Side-chain changes in a nanobody against an HPt domain-containing protein

Target, an HPt domain-containing protein from Algimonas: MSERQIDFDHLNKYVGGDVALTREIFGLFVHQTEMWGRGLDPASDDDVWESVTHSLKGSAKAVGAVNLATLCEAAEALVGDKRRMGARDVAVQNIEFAIEQIRTEIQRWEHAQSLKDLRGE

Starting nanobody, numbered sequentially along the chain: QVQLVESGGGLVRPGGSLRLSCAASGSNFDAVSMGWYRQAPGKQRELVARILRNGTMEYADSVKGRFTISRDNAKNAVYLQMNSLKPEDTAVYYCNALRFDGGLESYWGQGTQVTVSS

The predicted pose of the binder on its target:
């Protein structure tokens, strides 16, 4: 069984299982991760790096994506004395992979809802 | 800190109308969802109406055709026009807003009493 990246129990505290609101939240996640992901550059100034990773962490927390949130928090710390050669490159690779896993999970969720909508469920 | 400020509750006869208003106080506040829940004595809080940023509206079956929700995004305000009120609509009505910024954050008003009594 594949490891789930989205914590639906967390999400349901806010949306109560509402499909339309969940779809809106997932759309915001995809949009925000595309927008901030374009700025996820190991060569960025510390301020830019912190801002981008912090924003991605927020998007992760919104959908209960604990793994992505943890990766973003660790990446956020890679500034100043803690900015080591190659560390940001690895962080970017891990973050991008985690985002793609979540996007795939969202697509699977959307497909399942579309089938329910066609049957009137 | 963002606070939701409700108004418009009160006592009304069956068949009457009330308009509830709710606005976020403070700085600009962009909510994914704004809406109204209600709680009658001894019952669980239930969704009455919700309106998303994109204009999608949802209503509880018990209020469809009688209640109309609307939203002013510039003012971060939501309104509930309640027509053809029934004693069964008697409850404390709570404004709710859901924000997507640094995570999901849910904000609730203090509640406003709506009483429909013959």
């Amino acid at each position: 069984m594949s490891e789930r990246q989205i914590d639906f129990d967390h999400l349901n505290k806010y949306v109560g299982g509402d499909v339309a609101l969940t779809r809106e939240i997932f759309g915001l996640f995809v949009h925000q991760t595309e927008m901030w992901g374009r700025g996820l550059d190991p060569a960025s100034d510390d301020d830019v790096w912190e801002s981008v990773t912090h924003s991605l962490k927020g998007s992760a927390k919104a959908v209960g994506a604990v793994n992505l949130a943890t990766l973003c928090e660790a990446a956020e710390a890679l500034v100043g004395d803690k900015r080591r050669m190659g560390a940001r490159d690895v962080a970017v690779q891990n973050i991008e992979f985690a985002i793609e896993q979540i996007r795939t999970e969202i697509q699977r969720w959307e497909h399942a809802q579309s089938l329910k909508d066609l049957r009137g469920e | 800190q963002v606070q939701l400020v409700e108004s418009g509750g009160g006592l009304v006869r069956p068949g009457g109308s009330l308009r509830l208003s709710c606005a976020a106080s403070g700085s600009n506040f962009d909510a994914v969802s704004m809406g109204w829940y209600r709680q009658a004595p001894g019952k669980q809080r239930e969704l009455v109406a919700r309106i998303l940023r994109n204009g999608t509206m949802e209503y509880a079956d018990s209020v469809k055709g009688r209640f109309t929700i609307s939203r002013d995004n510039a003012k971060n305000a939501v309104y509930l026009q309640m027509n053809s009120l029934k004693p069964e609509d008697t409850a404390v009505y709570y404004c709710n807003a859901l924000r997507f910024d640094g995570g999901l954050e849910s904000y609730w008003g203090q509640g406003t009493q709506v009483t429909v009594s013959s």

All structures here were computed, and every binding outcome is a prediction drawn from them rather than a measurement.

Step 1. The change p.Phe100Met replaced a CDR3 ring that lay against target Ile25, Leu28, Gln32 and Ala62. Predicted affinity increased greatly, and this became the working design. Methionine kept those partners, reached target Phe29 and formed a backbone hydrogen bond with Gln32. The binder's CDR2 gained contacts with target Glu24 and Leu28, although binder Leu98 left target Leu21 and binder Ser106 left target Tyr14. A flexible hydrophobic chain probably fitted this helical surface better than a rigid ring.

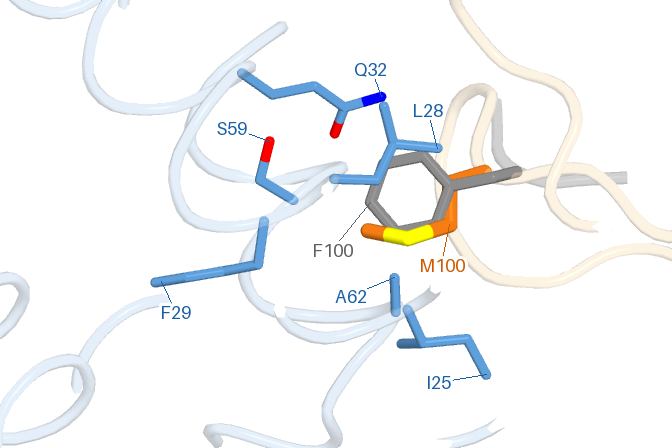
The change p.Phe100Met near target Ile25, Leu28, Phe29, Gln32 and Ala62, with the old side chain gray, the new one orange and target residues blue. Dashes in these pictures mark polar contacts in a single prediction; some don't hold up in repeat predictions, and the text doesn't count them.

Step 2. In CDR1, p.Ala31Tyr enlarged a residue that had no consistent contact with the target. The predicted effect was negative, so alanine stayed. Tyrosine only grazed target Leu28, apparently adding bulk with little useful packing.

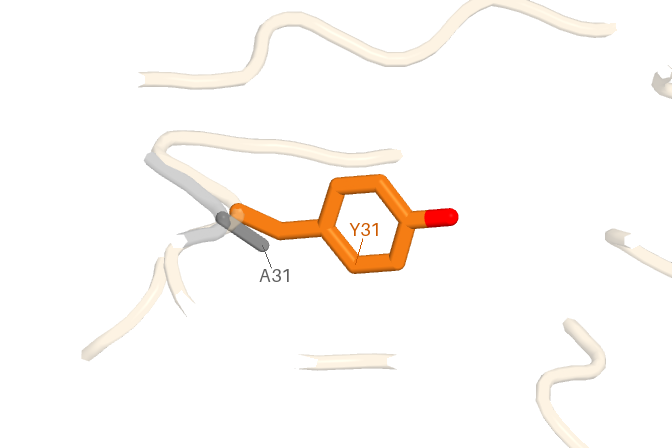
The change p.Ala31Tyr, with no target residue near enough to draw.

Step 3. Ser33 of CDR1, which just brushed target Leu21, was replaced through p.Ser33Ile. Predicted affinity decreased sharply, and serine was kept. The complex could not be modelled with confidence, so any explanation is tentative, but a branched side chain may have been too large here.

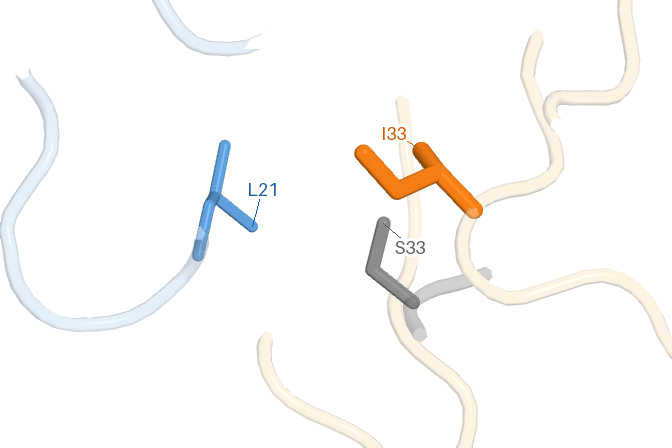
The change p.Ser33Ile beside target Leu21.

Step 4. The change p.Gly103Thr added a side chain where the CDR3 backbone was hydrogen-bonded to the backbone of target Gly58. The predicted effect was strongly negative, and the change was dropped. Threonine preserved the bond and rested against Gly58, but the salt bridge from binder Arg50 to target Asp18 disappeared, as did packing of binder Val32 on target Ile25 and binder Leu52 on target Glu24. Extra bulk so near the helix may have shifted the binder.

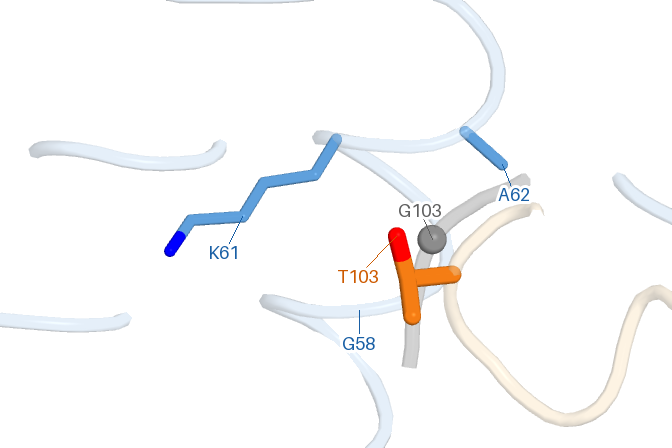
The change p.Gly103Thr with target Gly58, Lys61 and Ala62.

Step 5. A smaller side chain, from p.Gly103Ala, went into the same site opposite target Gly58. Predicted affinity decreased, and glycine remained. The backbone bond survived and binder Val32 and Leu98 reached target Leu21, but Val32 left target Ile25 and CDR2 lost packing on target Glu24 and Leu28. With threonine costing more than alanine, the likely requirement was a close approach that only glycine allowed.

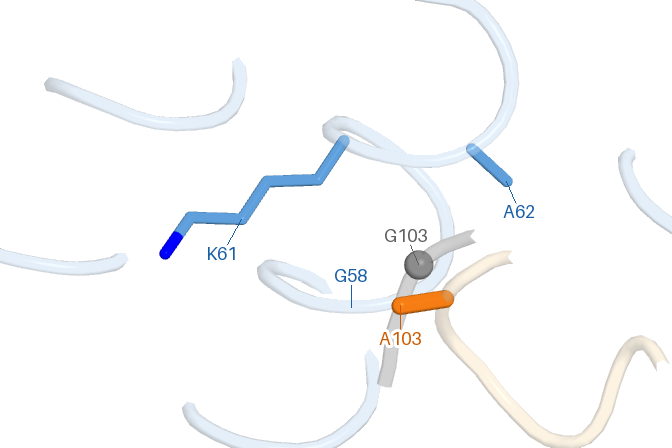
The change p.Gly103Ala with target Gly58, Lys61 and Ala62.

Step 6. Leu104 of CDR3 nestled against target Tyr14, Ile25 and Ala62 and made a backbone hydrogen bond with Tyr14; p.Leu104Gln made its side chain polar. A large decrease in predicted affinity followed, and leucine was retained. No reliable binding arrangement emerged. An amide was probably a poor substitute for leucine's fit in this largely hydrophobic pocket.

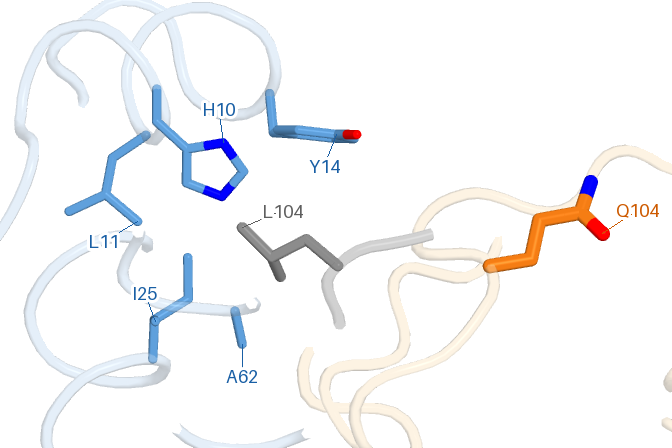
The change p.Leu104Gln overlaid on the working design's pose, with target His10, Leu11, Tyr14, Ile25 and Ala62.

Step 7. The change p.Leu98Met lengthened a residue at the base of CDR3 that leaned on target Tyr14. Its predicted effect was strongly negative, leaving leucine in place. Methionine touched both Tyr14 and target Leu21, while binder Arg50 lost its own contact with Leu21. The new side chain may have disturbed its neighbour, though this exchange hardly explained so large a loss.

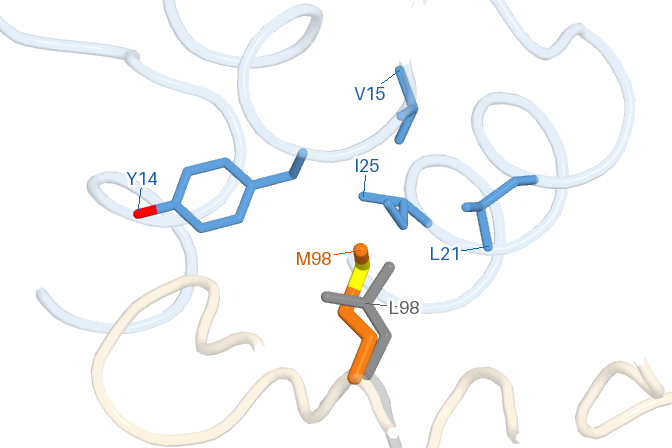
The change p.Leu98Met with target Tyr14, Val15, Leu21 and Ile25.

Step 8. With p.Val32Ile, a CDR1 residue resting on target Ile25 grew by one carbon. Predicted affinity decreased steeply, so valine stayed. Isoleucine kept Ile25, and both it and binder Leu98 met target Leu21. However, binder Leu52, Arg53 and Asn54 lost contacts with target Glu24 or Leu28, suggesting that the added bulk held CDR2 off the helix.

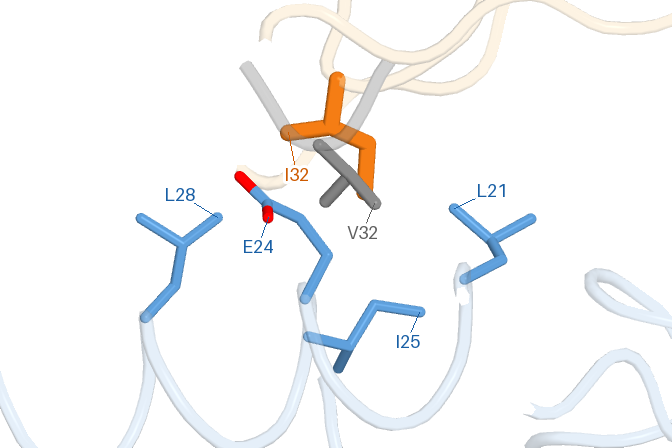
The change p.Val32Ile with target Leu21, Glu24, Ile25 and Leu28.

Step 9. Arg50 of CDR2 formed a salt bridge with Asp18 in a target loop and lay along target Leu21; p.Arg50Lys conserved its charge. The predicted effect was strongly negative, and arginine was kept. Lysine still paired with Asp18 but missed Leu21. Binder Val32 gained target Leu28, while binder Asn54 lost its backbone bond with target Glu24. Arginine's reach and flat guanidinium group seemed to matter as well as its charge.

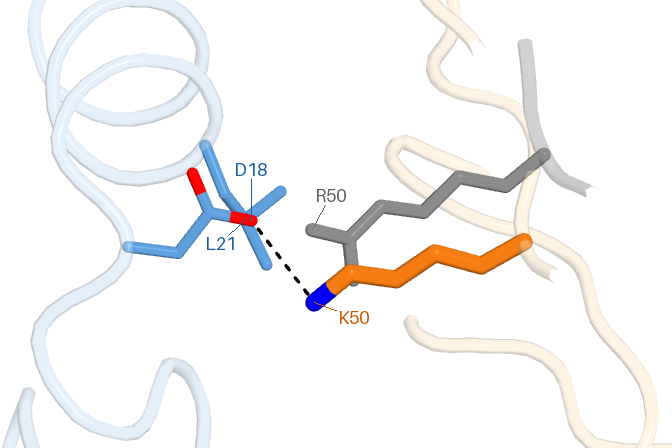
The change p.Arg50Lys with target Asp18 and Leu21.

Step 10. The change p.Leu104Phe put an aromatic ring where the binder's leucine met target Tyr14, Ile25 and Ala62. Predicted affinity decreased greatly, and the working design stood. The variant's placement was uncertain. Hydrophobicity alone was apparently insufficient, perhaps because the pocket also selected for size and shape.

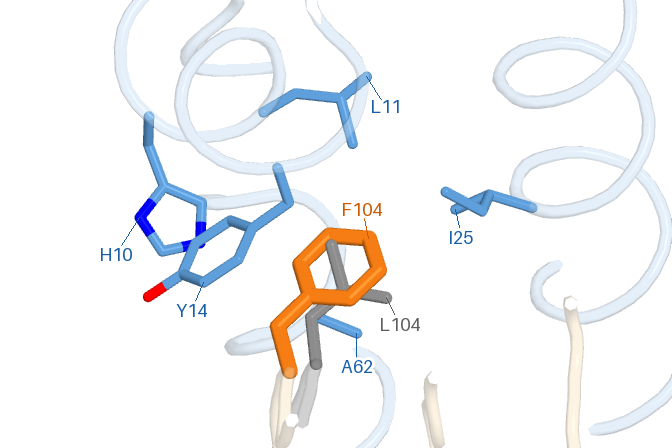
The change p.Leu104Phe with target His10, Leu11, Tyr14, Ile25 and Ala62.

Step 11. In CDR2, p.Arg53Val replaced an arginine that stretched across target Glu24 and Leu28 and formed a salt bridge with Glu24. The change was discarded after a strongly negative predicted effect. Valine touched only Glu24, without the charge pairing, and binder Met100 lost its backbone bond with target Gln32. Binder Val32 and Leu98 gained target Leu28 and Leu21, respectively, but this probably could not make up for the missing charge and length.

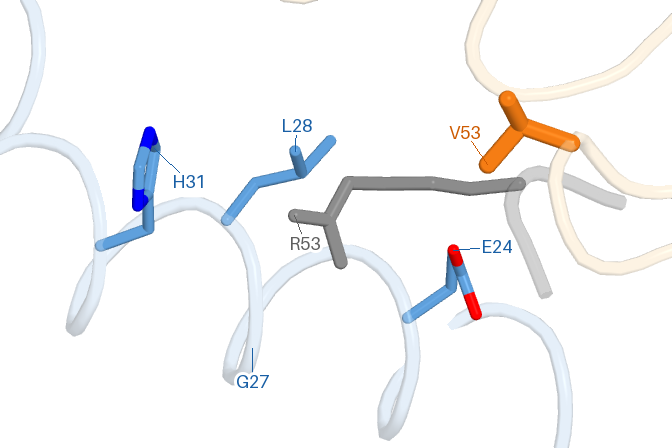
The change p.Arg53Val with target Glu24, Gly27, Leu28 and His31.

Step 12. The change p.Leu104Asp introduced a negative charge at the binder position facing target Tyr14, Ile25 and Ala62. Predicted affinity decreased sharply, and leucine stayed. No dependable complex was obtained, consistent with the cost of burying a carboxylate in place of a well-fitting hydrocarbon chain.

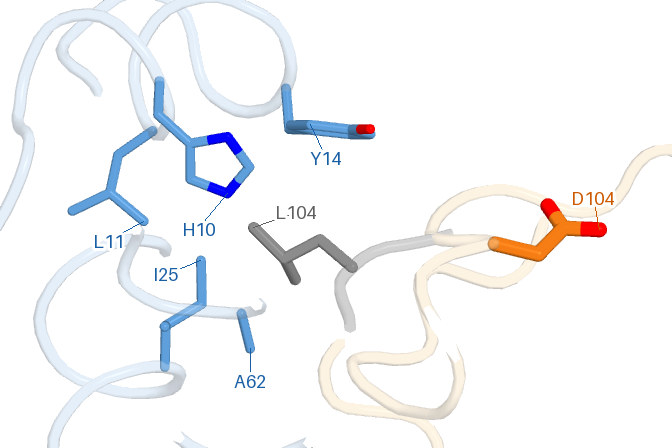
The change p.Leu104Asp overlaid on the working design's pose, with target His10, Leu11, Tyr14, Ile25 and Ala62.

Step 13. Through p.Arg50Asp, the binder residue contacting target Asp18 and Leu21 had its charge reversed. The predicted effect was strongly negative, so arginine remained. The nanobody adopted a different pose, with Asp50 forming a salt bridge to target Arg84 and touching target Met85. Repulsion from Asp18, together with the loss of arginine's reach, probably disfavored the original arrangement.

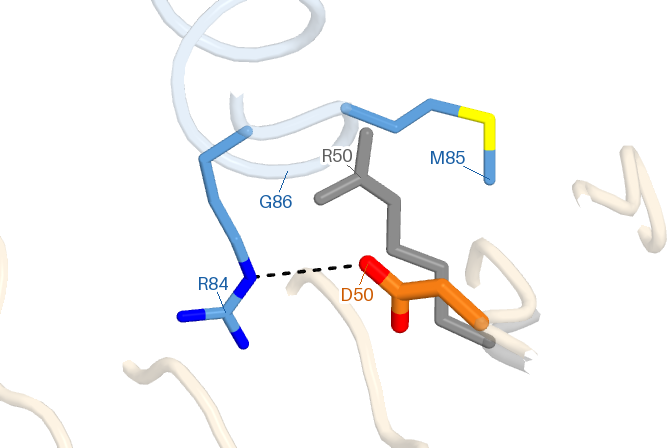
The change p.Arg50Asp with target Arg84, Met85 and Gly86, the earlier binder overlaid on the variant's pose.

Step 14. The change p.Leu104Asn placed an amide of roughly leucine's size at the binder's contact with target Tyr14, Ile25 and Ala62. Predicted affinity showed a large decrease, and the change was set aside. The binding arrangement was unresolved, suggesting that similar size could not compensate for polarity.

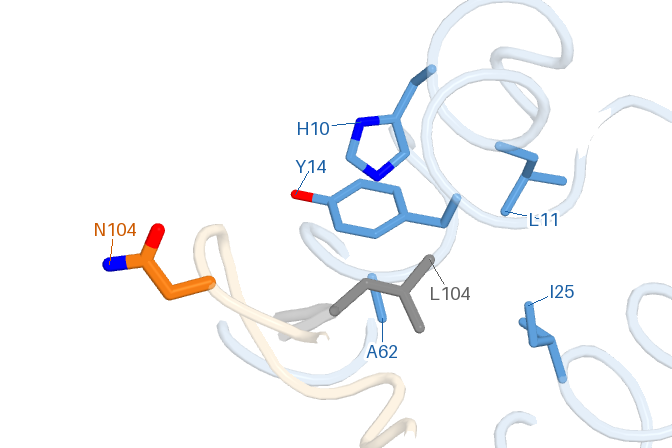
The change p.Leu104Asn overlaid on the working design's pose, with target His10, Leu11, Tyr14, Ile25 and Ala62.

Step 15. With p.Leu104Trp, the largest side chain replaced the binder's leucine against target Tyr14, Ile25 and Ala62. The predicted effect was strongly negative, and leucine was retained. This variant could not be positioned reliably either. The polar and aromatic results together pointed to a snug pocket suited to an aliphatic chain.

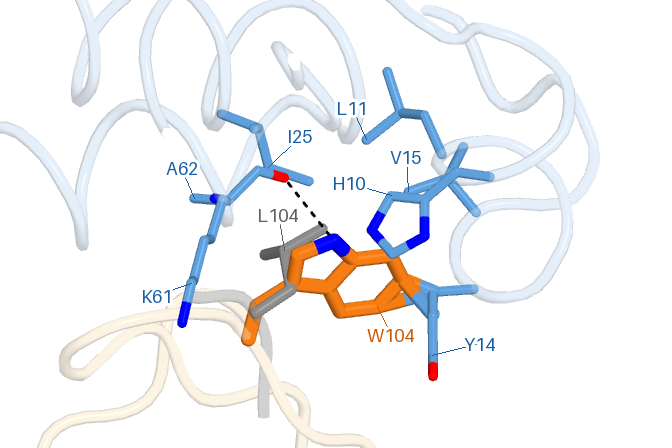
The change p.Leu104Trp with target His10, Leu11, Tyr14, Val15, Ile25, Lys61 and Ala62.

Step 16. Gly102 of CDR3 only skimmed target Gly58, and p.Gly102Asp gave it an acidic side chain. Predicted affinity increased, and the variant became the working design. Aspartate formed a salt bridge with target Lys61, the likely source of the gain. Binder Glu58 also ceased to lie near the like-charged target Asp18, while binder Val32 gained target Glu24 and binder Leu52 left target Leu21.

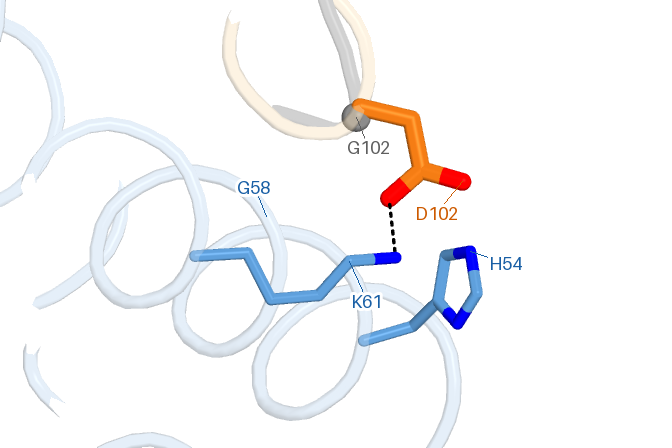
The change p.Gly102Asp with target His54, Gly58 and Lys61.

Step 17. The change p.Asp30Ser removed a CDR1 charge in glancing contact with target Leu28 and Gln32. Predicted affinity was essentially unchanged, and aspartate was kept. Serine touched the same residues just as lightly. Binder Phe29 gained target His31, Gln32 and Met35, while binder Val32 left target Glu24. Position 30 itself appeared to contribute little.

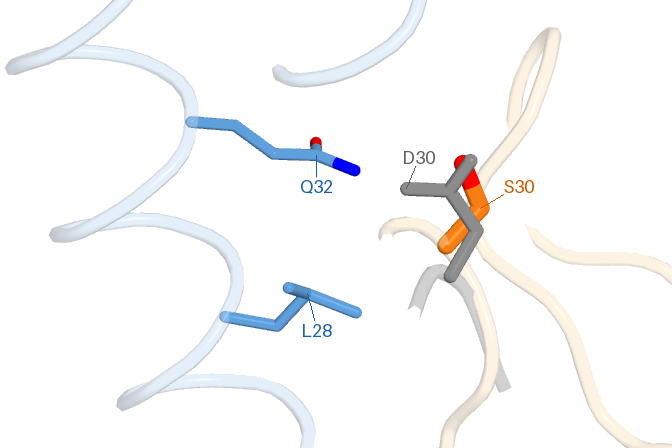
The change p.Asp30Ser with target Leu28 and Gln32.

Step 18. In CDR3, p.Leu98Tyr replaced the leucine lying against target Tyr14. The predicted effect was strongly negative, and leucine stayed. Tyrosine hydrogen-bonded to the Tyr14 backbone, but binder Leu104 lost its own bond with that residue. Binder Arg50 and Arg53 also lost packing on target Leu21 and Glu24, respectively. As with methionine, a longer side chain seemed to unsettle the surrounding contacts.

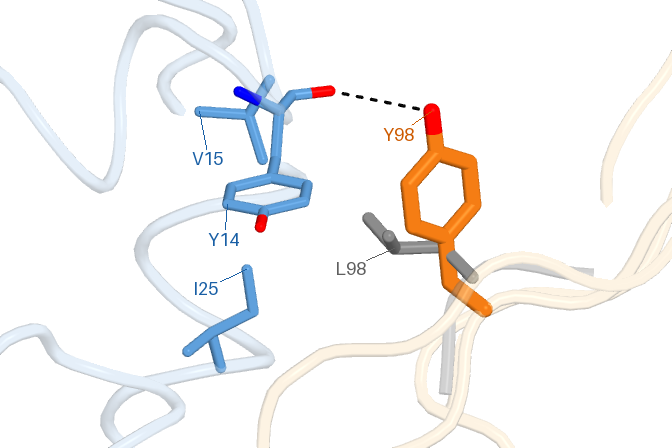
The change p.Leu98Tyr with target Tyr14, Val15 and Ile25.

The best design overall came from step 16 and carried p.Phe100Met and p.Gly102Asp. Its interface was modelled with confidence, and its predicted affinity was far above that of the starting nanobody.

Final nanobody: QVQLVESGGGLVRPGGSLRLSCAASGSNFDAVSMGWYRQAPGKQRELVARILRNGTMEYADSVKGRFTISRDNAKNAVYLQMNSLKPEDTAVYYCNALRMDDGLESYWGQGTQVTVSS

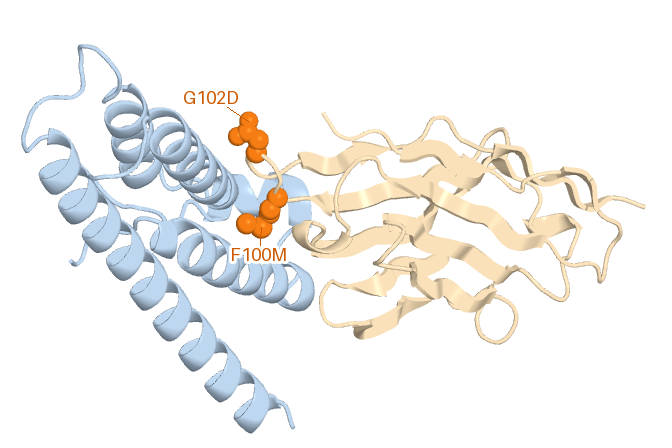
The whole final complex, with the target pale blue, the binder pale orange and the side chains that differ from the start as orange spheres.

The predictions favored closely fitted, nonaromatic hydrophobic side chains on this target's helices: binder Met100 against target Ile25, Leu28, Phe29, Gln32 and Ala62, binder Leu104 among target Tyr14, Ile25 and Ala62, binder Leu98 on target Tyr14, and binder Val32 on target Glu24 and Ile25. Around this core they favored complementary charges, pairing binder Arg50, Arg53 and Asp102 with target Asp18, Glu24 and Lys61, respectively. Binder Leu52 and Asn54 also engaged Glu24, though neither was varied. Glycine was preferred at binder position 103, backbone to backbone with target Gly58.

The changes to avoid, according to the predictions, were polar or aromatic residues at binder position 104, longer or bulkier side chains at 31, 32, 33, 98 and 103, and loss of either arginine, even to lysine at 50. A new contact was often accompanied by lower predicted affinity when established ones were lost, so the predictions favored changes that added an interaction while preserving the hydrophobic core and its flanking salt bridges.